Engineer: The target is the glycine betaine transport ATP-binding protein OpuAA from a Clostridiales bacterium: MHNGRIIQSGTPEEMSTNPADDYVRNFIEGADMSMVLRVKHVMFTPHCIVREHVSPASAVMEMRENQVSSAYAVGDDMKLMGVITLDDAIKARQEKLPLFSVITKNIPVTGEEVLIKDIIQKAAEARLPIAVVGDRGKLKGIVSRASVLSSLA

The starting design is an 87-residue minibinder: MSLSKKEIREKIKKEAEKELKKVHKKFEKLKKKGGSKKELKKIVEEGKKITRKYVDLSFEHPDVFGLKDVKELFRLYIESMEKFLKQ

The two are predicted to dock like this:
Amino acid sequence: MHNGRIIQSGTPEEMSTNPADDYVRNFIEGADMSMVLRVKHVMFTPHCIVREHVSPASAVMEMRENQVSSAYAVGDDMKLMGVITLDDAIKARQEKLPLFSVITKNIPVTGEEVLIKDIIQKAAEARLPIAVVGDRGKLKGIVSRASVLSSLA
Amino acid sequence: MSLSKKEIREKIKKEAEKELKKVHKKFEKLKKKGGSKKELKKIVEEGKKITRKYVDLSFEHPDVFGLKDVKELFRLYIESMEKFLKQ
């Protein structure tokens, strides 16, 4: 009857309250092409990029102009350094701190050649878009739950 | 200069089909002989590798050969083999 592990119910197993589980379930049901598509095929242009010499005030303006709440911070040759949030850029402006002193470094990252099937769980669990890096850590694009799903529809 | 985009698309499709049919036939022959799951997986991976080449082509020249064409080829030649291996 049960290998001791299956909990049977008369409805879909409790509507998941974990968005990542819902995303993974929906992806698996609709997407055989994940075995042959790579991140580079579904990634898109980063929404907003800032460099080290950019002032906090300019970064705030650029994020507002692009209608986003964060920007990717890049160094020389587009090397990914992290993310700067609008809130932290505003704080840096007010406190006269260098823009790059408020970088969030622990952000989700993947590579261009990774198969879509191999990032499904990471995309489902990430609270931010996943940054795509190439040679020498250069920022090449970003990928999101939505972009992965739409590329497979 | 004599080939239209439509004619080039059909040529690419025929070549892709030829490559994928070879893989599918190899799979079916080995399956009939009772080949190991490991050997059958290798053949399917060969087919996926070929398909990935045509995925790359479809993104390089989307006005000639699109992802829709690749999806059709994958469904015709790879999908059944993957489903067999998942049993």

How does it sit?

Analyst: Every structure and outcome here is a computed prediction, with nothing measured in a lab. On the binder's second helix, Lys48, Thr51, Arg52 and Val55 gather around target Val36. Arg52 also hydrogen-bonds to the backbone of target Met35, while binder Asp56 forms a salt bridge with target Lys40 and a hydrogen bond to target His41. From the binder's third helix, Lys71 and Phe74 rest against target Met33.

Engineer: Is the Met81Leu variant predicted to bind more tightly than the starting design?

Analyst: Yes, more tightly. Met81, on the binder's third helix, has no lasting contact, whereas leucine nestles against target Val24, Phe27 and Ile28. The pose shifts, giving up a little contact at target Met35 and Val36 but bringing binder Lys37 and Leu40 onto target Tyr23. Branched, nonpolar leucine probably suits this hydrophobic helix face. This becomes the working design, the one that edits build on and are compared with.

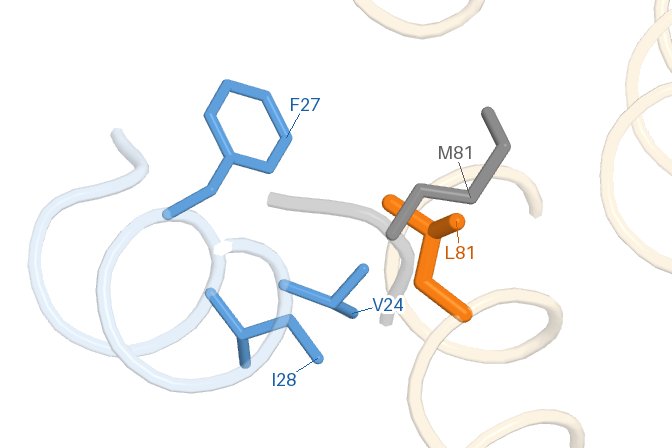
Met81Leu with target Val24, Phe27 and Ile28, showing the old side chain in gray, the new in orange and target residues in blue. Dashes in these pictures mark polar contacts in a single prediction; the description keeps to bonds found in a majority of the models.

Engineer: Does a variant with Lys37Arg and Lys86Ile bind less or more avidly than the working design?

Analyst: Far less avidly, by prediction. Binder Lys37 lies against target Tyr23 beforehand, and binder Lys86 has no regular partner. The variant cannot be placed reliably, so the contacts don't reveal which edit does the harm.

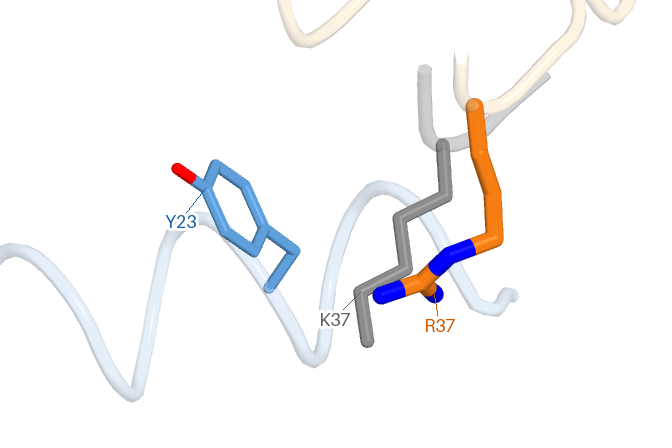
Lys37Arg beside target Tyr23.

Engineer: Is binding impaired by Glu15Lys?

Analyst: No, it's predicted to be preserved. Neither side chain at this spot on the binder's first helix engages the target, which may be why reversing the charge matters so little. The working design keeps Glu15.

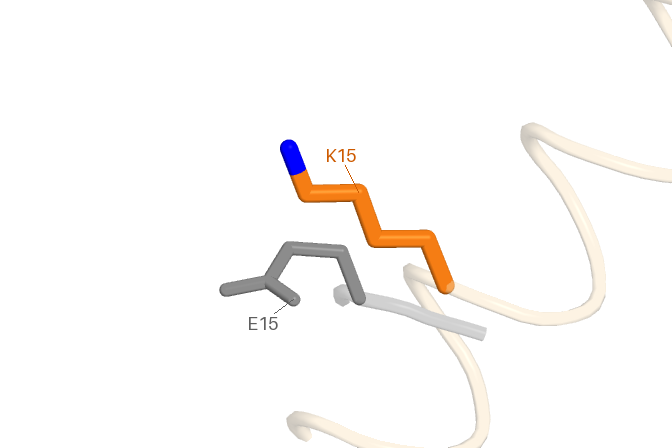
Glu15Lys, with no target residue near enough to draw.

Engineer: In which direction do Lys48Arg and Glu82Ile push binding?

Analyst: Sharply downward, in the prediction. Binder Lys48 leans on target Phe27 and Met35, and binder Glu82 on target Ile28. With both replaced, no dependable pose emerges. Arginine keeps the charge but has a broader tip, and isoleucine removes a charge; either or both could be responsible.

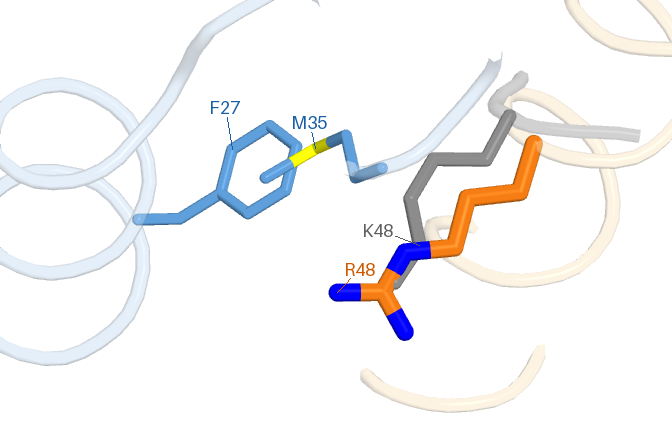
Lys48Arg with target Phe27 and Met35.

Engineer: How would you describe the impact of Lys68Ser on predicted binding?

Analyst: Negligible, most likely. Neither the long lysine nor the small serine holds a contact with the target from this position on the third helix. The working design stays as it is.

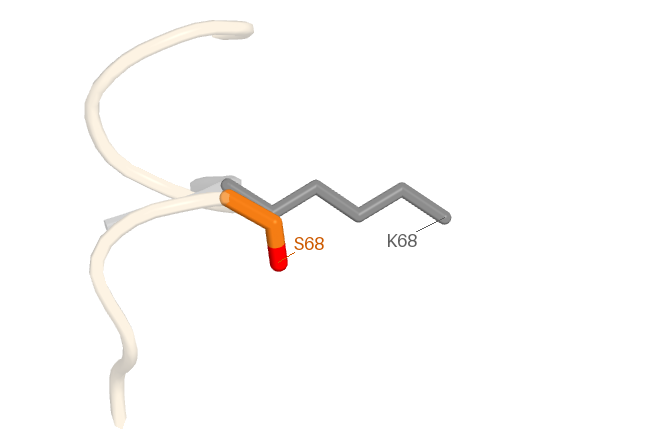
Lys68Ser, with no target residue within drawing range.

Engineer: Does the variant with Leu81Arg and Glu82Ala bind more tightly than the working design?

Analyst: No, it's expected to bind far less tightly. Binder Leu81 covers target Val24, Phe27 and Ile28, and its neighbour Glu82 also reaches Ile28. After the edits, the binder's placement is uncertain. Putting a charge on that oily patch is a plausible cause, though the pair doesn't separate it from the alanine's effect.

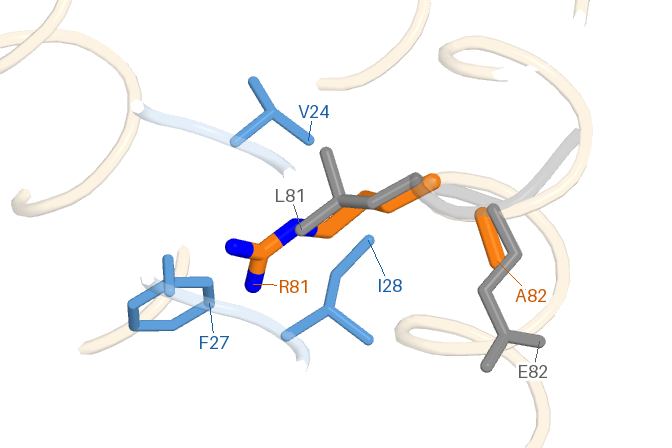
Leu81Arg and Glu82Ala with target Val24, Phe27 and Ile28.

Engineer: Does the Glu82Asp variant bind less or more avidly?

Analyst: About equally avidly, as modelled. The shorter acid still reaches target Ile28, although binder Leu81 loses touch with target Val24. Glutamate's extra length seems unimportant here, and the edit isn't carried forward.

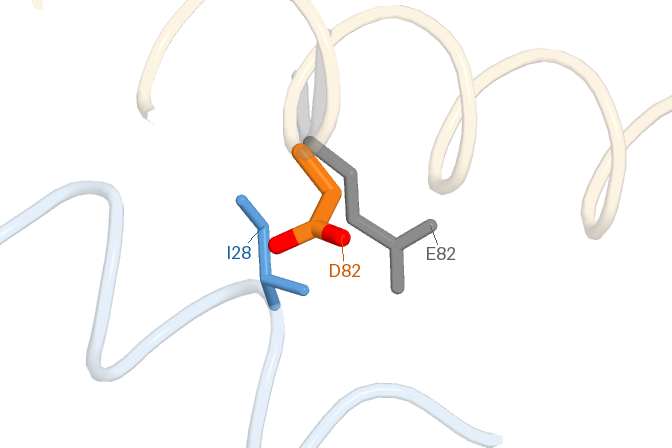
Glu82Asp next to target Ile28.

Engineer: Is binding impaired by Leu40Phe together with Phe74His?

Analyst: Yes, predicted binding is severely impaired. Binder Leu40 fits against target Ala20, Tyr23 and Val24, while binder Phe74 spreads across target Ala31, Asp32, Met33, Met35 and Val36. The variant has no trustworthy pose. Phenylalanine might crowd the first site, and the more polar histidine might fill the second poorly, but neither edit is seen alone.

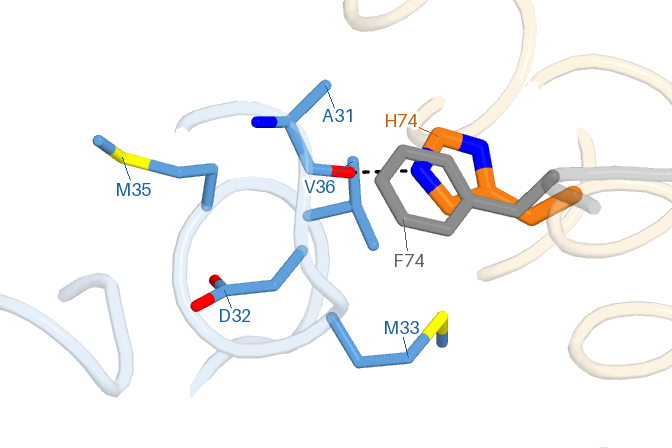
Phe74His among target Ala31, Asp32, Met33, Met35 and Val36.

Engineer: Which way do Lys41Trp and Arg52Tyr push binding?

Analyst: Steeply downward, according to the prediction. On the binder's second helix, Lys41 lies along target Tyr23, and Arg52 adds contacts with target Val36 and Leu115 to its backbone hydrogen bond. With two bulky rings in their place, it is unclear how the binder would sit, and the loss can't be assigned to either.

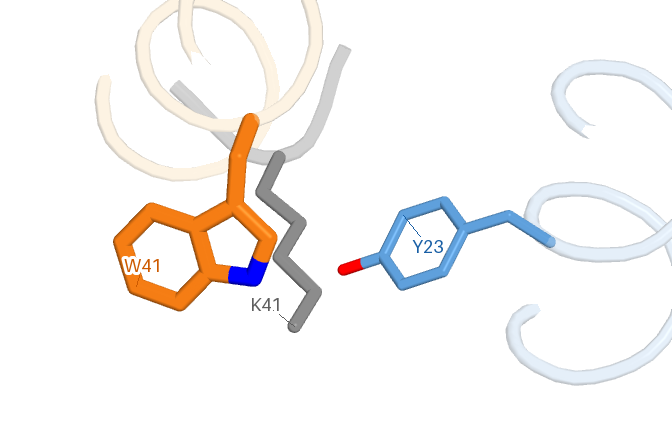
Lys41Trp beside target Tyr23.

Engineer: What is the impact of Lys48Leu with Lys68Ser?

Analyst: Positive for predicted binding, most likely. Binder Lys48 touches target Phe27 and Met35; leucine keeps only Phe27, and binder Phe74 also lets go of Met35. Binder Ser68 has no steady partner, and since that edit is neutral alone, the leucine probably supplies the gain. A nonpolar side chain may suit the aromatic ring better than a charged one, even with fewer neighbours. Both edits join Met81Leu in the working design.

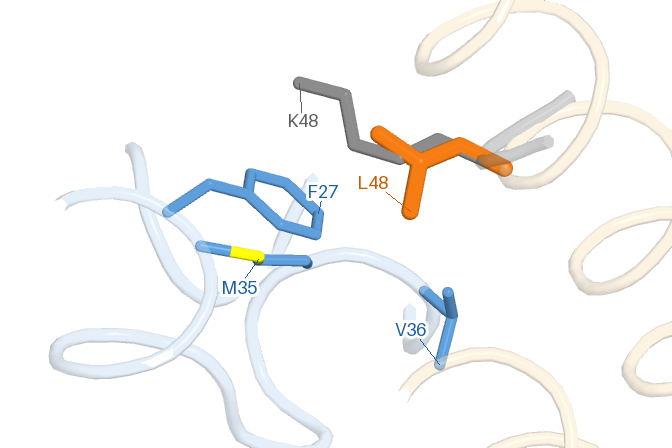
Lys48Leu with target Phe27, Met35 and Val36.

Engineer: Does a variant with Leu40Met and Arg52Val bind more tightly than this working design?

Analyst: No, far less tightly, as computed. Methionine keeps target Ala20 but loses Tyr23 and Val24. Valine keeps target Val36 but loses Leu115 and the hydrogen bond to Met35. Elsewhere, binder Phe84 leaves target Val24 and binder Leu85 leaves target Ile28, while the binder's own Phe27 picks up Val24. Both edited sites lose contacts, so both may contribute.

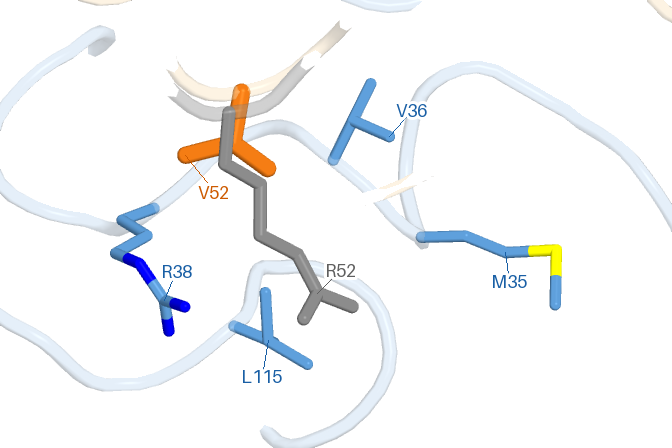
Arg52Val with target Met35, Val36, Arg38 and Leu115.

Engineer: With Arg52Val alone, does the design bind less or more avidly?

Analyst: Far less avidly in the prediction, so this edit is enough for a large loss. Again its only partner is target Val36. Valine removes a positive charge near target Arg38, but any relief from repulsion seems outweighed by losing arginine's reach and hydrogen bond.

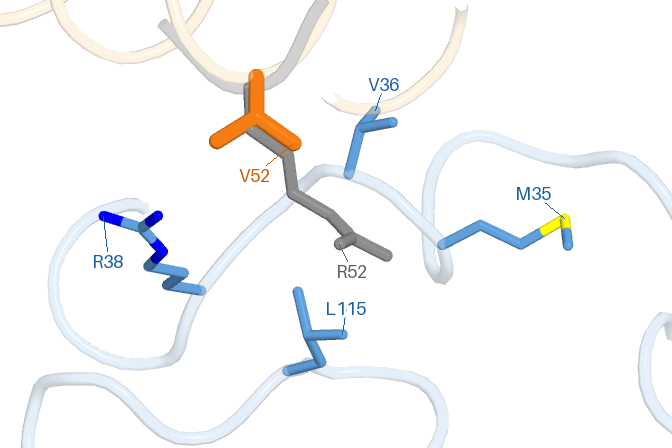
Arg52Val amid target Met35, Val36, Arg38 and Leu115.

Engineer: Is binding impaired by Arg52Asn?

Analyst: Yes, it's predicted to be greatly impaired. Asparagine can donate hydrogen bonds, yet it only grazes target Met35, Val36 and Arg38. Polarity apparently isn't enough when the side chain is too short to reach the backbone as arginine does.

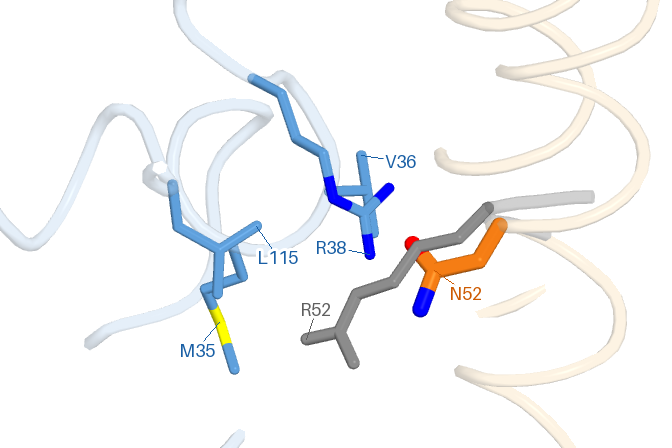
Arg52Asn with target Met35, Val36, Arg38 and Leu115.

Engineer: In which direction does Glu82Lys push binding?

Analyst: Nowhere much; predicted binding stays put. Lysine rests on target Ile28 just as glutamate does. Since aspartate is tolerated too, this contact probably relies on the carbon stem of the side chain, whatever its charge. Glu82 stays.

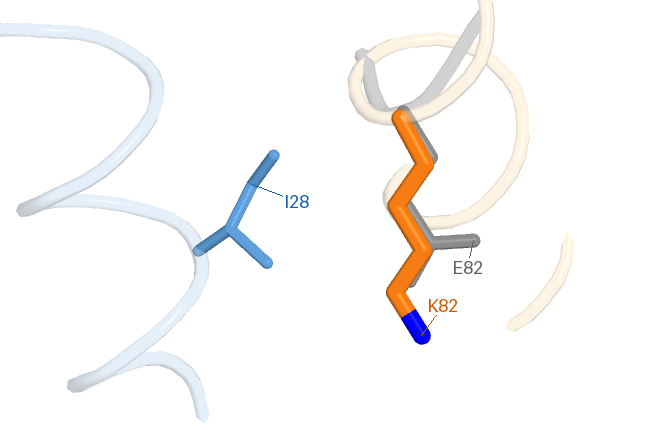
Glu82Lys next to target Ile28.

Engineer: How would you describe the impact of Ile78Tyr?

Analyst: Negative, most likely, for modelled binding. Ile78, on the binder's third helix, sits against target Phe27 and Ala31. Tyrosine gives up both and merely brushes target Ile28. Its long ring may not fit where the compact isoleucine does.

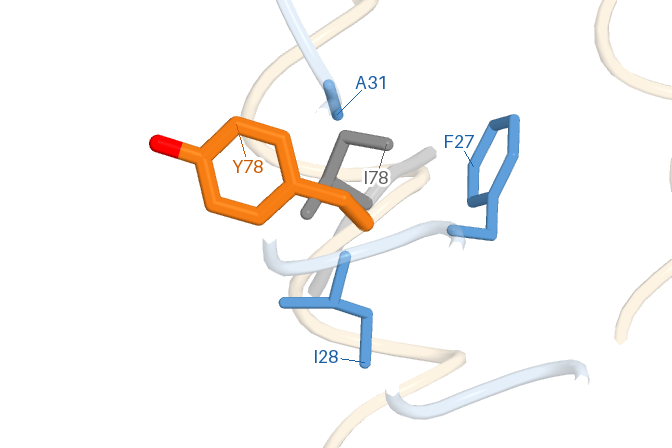
Ile78Tyr with target Phe27, Ile28 and Ala31.

Engineer: Does the Leu85Val variant bind more tightly than the working design?

Analyst: No, about as tightly, by prediction. Near the end of the binder's third helix, Leu85 touches target Asp21, Val24, Arg25 and Ile28, and valine retains only Val24. The contacts don't explain why that costs so little. The working design keeps leucine.

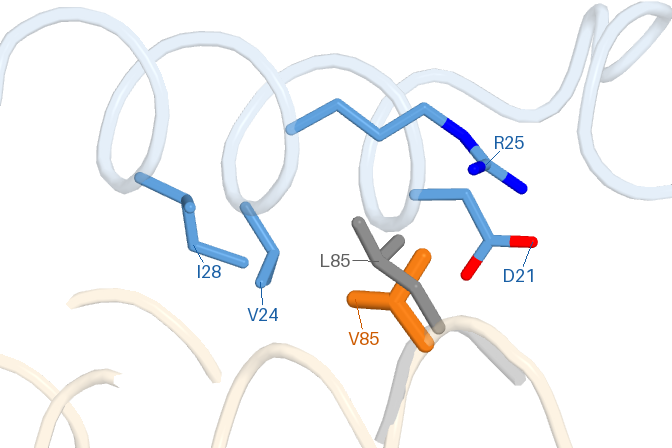
Leu85Val with target Asp21, Val24, Arg25 and Ile28.

Engineer: Does the Arg52Ile variant bind less or more avidly?

Analyst: Far less avidly, as modelled. Isoleucine preserves the packing against target Val36 and Leu115 but cannot make the hydrogen bond to target Met35. Binder Asp56 also switches its salt bridge from target Lys40 to target Arg38. Valine, asparagine and isoleucine all lack that backbone bond, making it the likeliest common explanation.

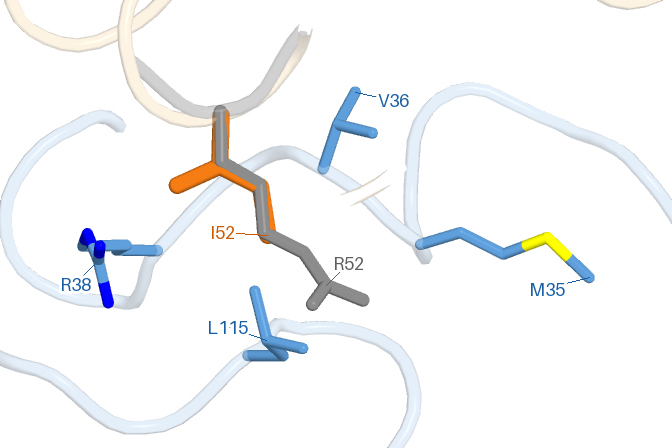
Arg52Ile with target Met35, Val36, Arg38 and Leu115.

Engineer: Is binding impaired by Leu48Gln with Phe59Tyr?

Analyst: Yes, heavily, in the prediction. Glutamine still meets target Phe27, and tyrosine lies on target His41 as phenylalanine does, so the contacts offer no clear cause. Both edits add polar groups that may be costly to bury, but their effects can't be separated.

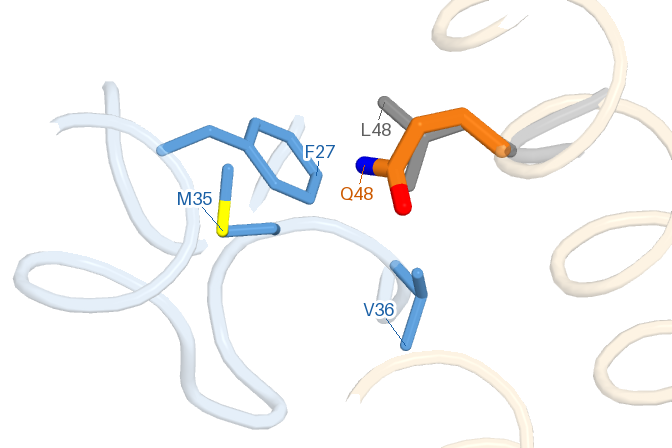
Leu48Gln with target Phe27, Met35 and Val36.

Engineer: Which design comes out best overall?

Analyst: The one carrying Lys48Leu, Lys68Ser and Met81Leu: MSLSKKEIREKIKKEAEKELKKVHKKFEKLKKKGGSKKELKKIVEEGLKITRKYVDLSFEHPDVFGLSDVKELFRLYIESLEKFLKQ

It is predicted to bind far better than the start, with a confidently modelled interface.

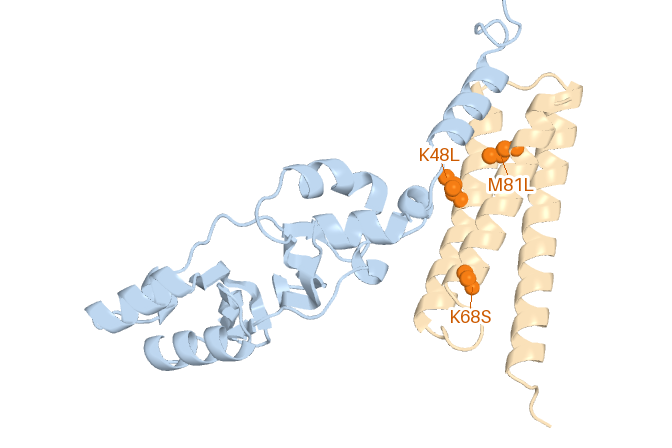
The whole final complex, with the target in pale blue, the binder in pale orange and the side chains changed by Lys48Leu, Lys68Ser and Met81Leu as orange spheres.

Engineer: What does this target want from a binder?

Analyst: The predictions favor nonpolar cover for the target helix bearing Tyr23, Val24, Phe27 and Ile28. Leucine at binder positions 48 and 81 and isoleucine at 78 have the best support, with binder Leu40, Val44 and Tyr77 extending that surface.

Around target Met35 and Val36, they favor arginine at binder position 52, apparently because it can both pack and reach the backbone, despite the like charge nearby. Aromatic Phe74 and Phe59 and acidic Asp56 add to the binder's hold on this region, though no variant isolates their contributions.

There is room for change at binder positions 15 and 68, for either charge at 82, and for valine at 85. The predictions argue against shorter replacements for Arg52 and against tyrosine at 78. More tentatively, since the evidence comes from paired edits, they discourage charged or polar side chains at binder positions 48, 74 and 81, where the target offers a largely hydrophobic surface.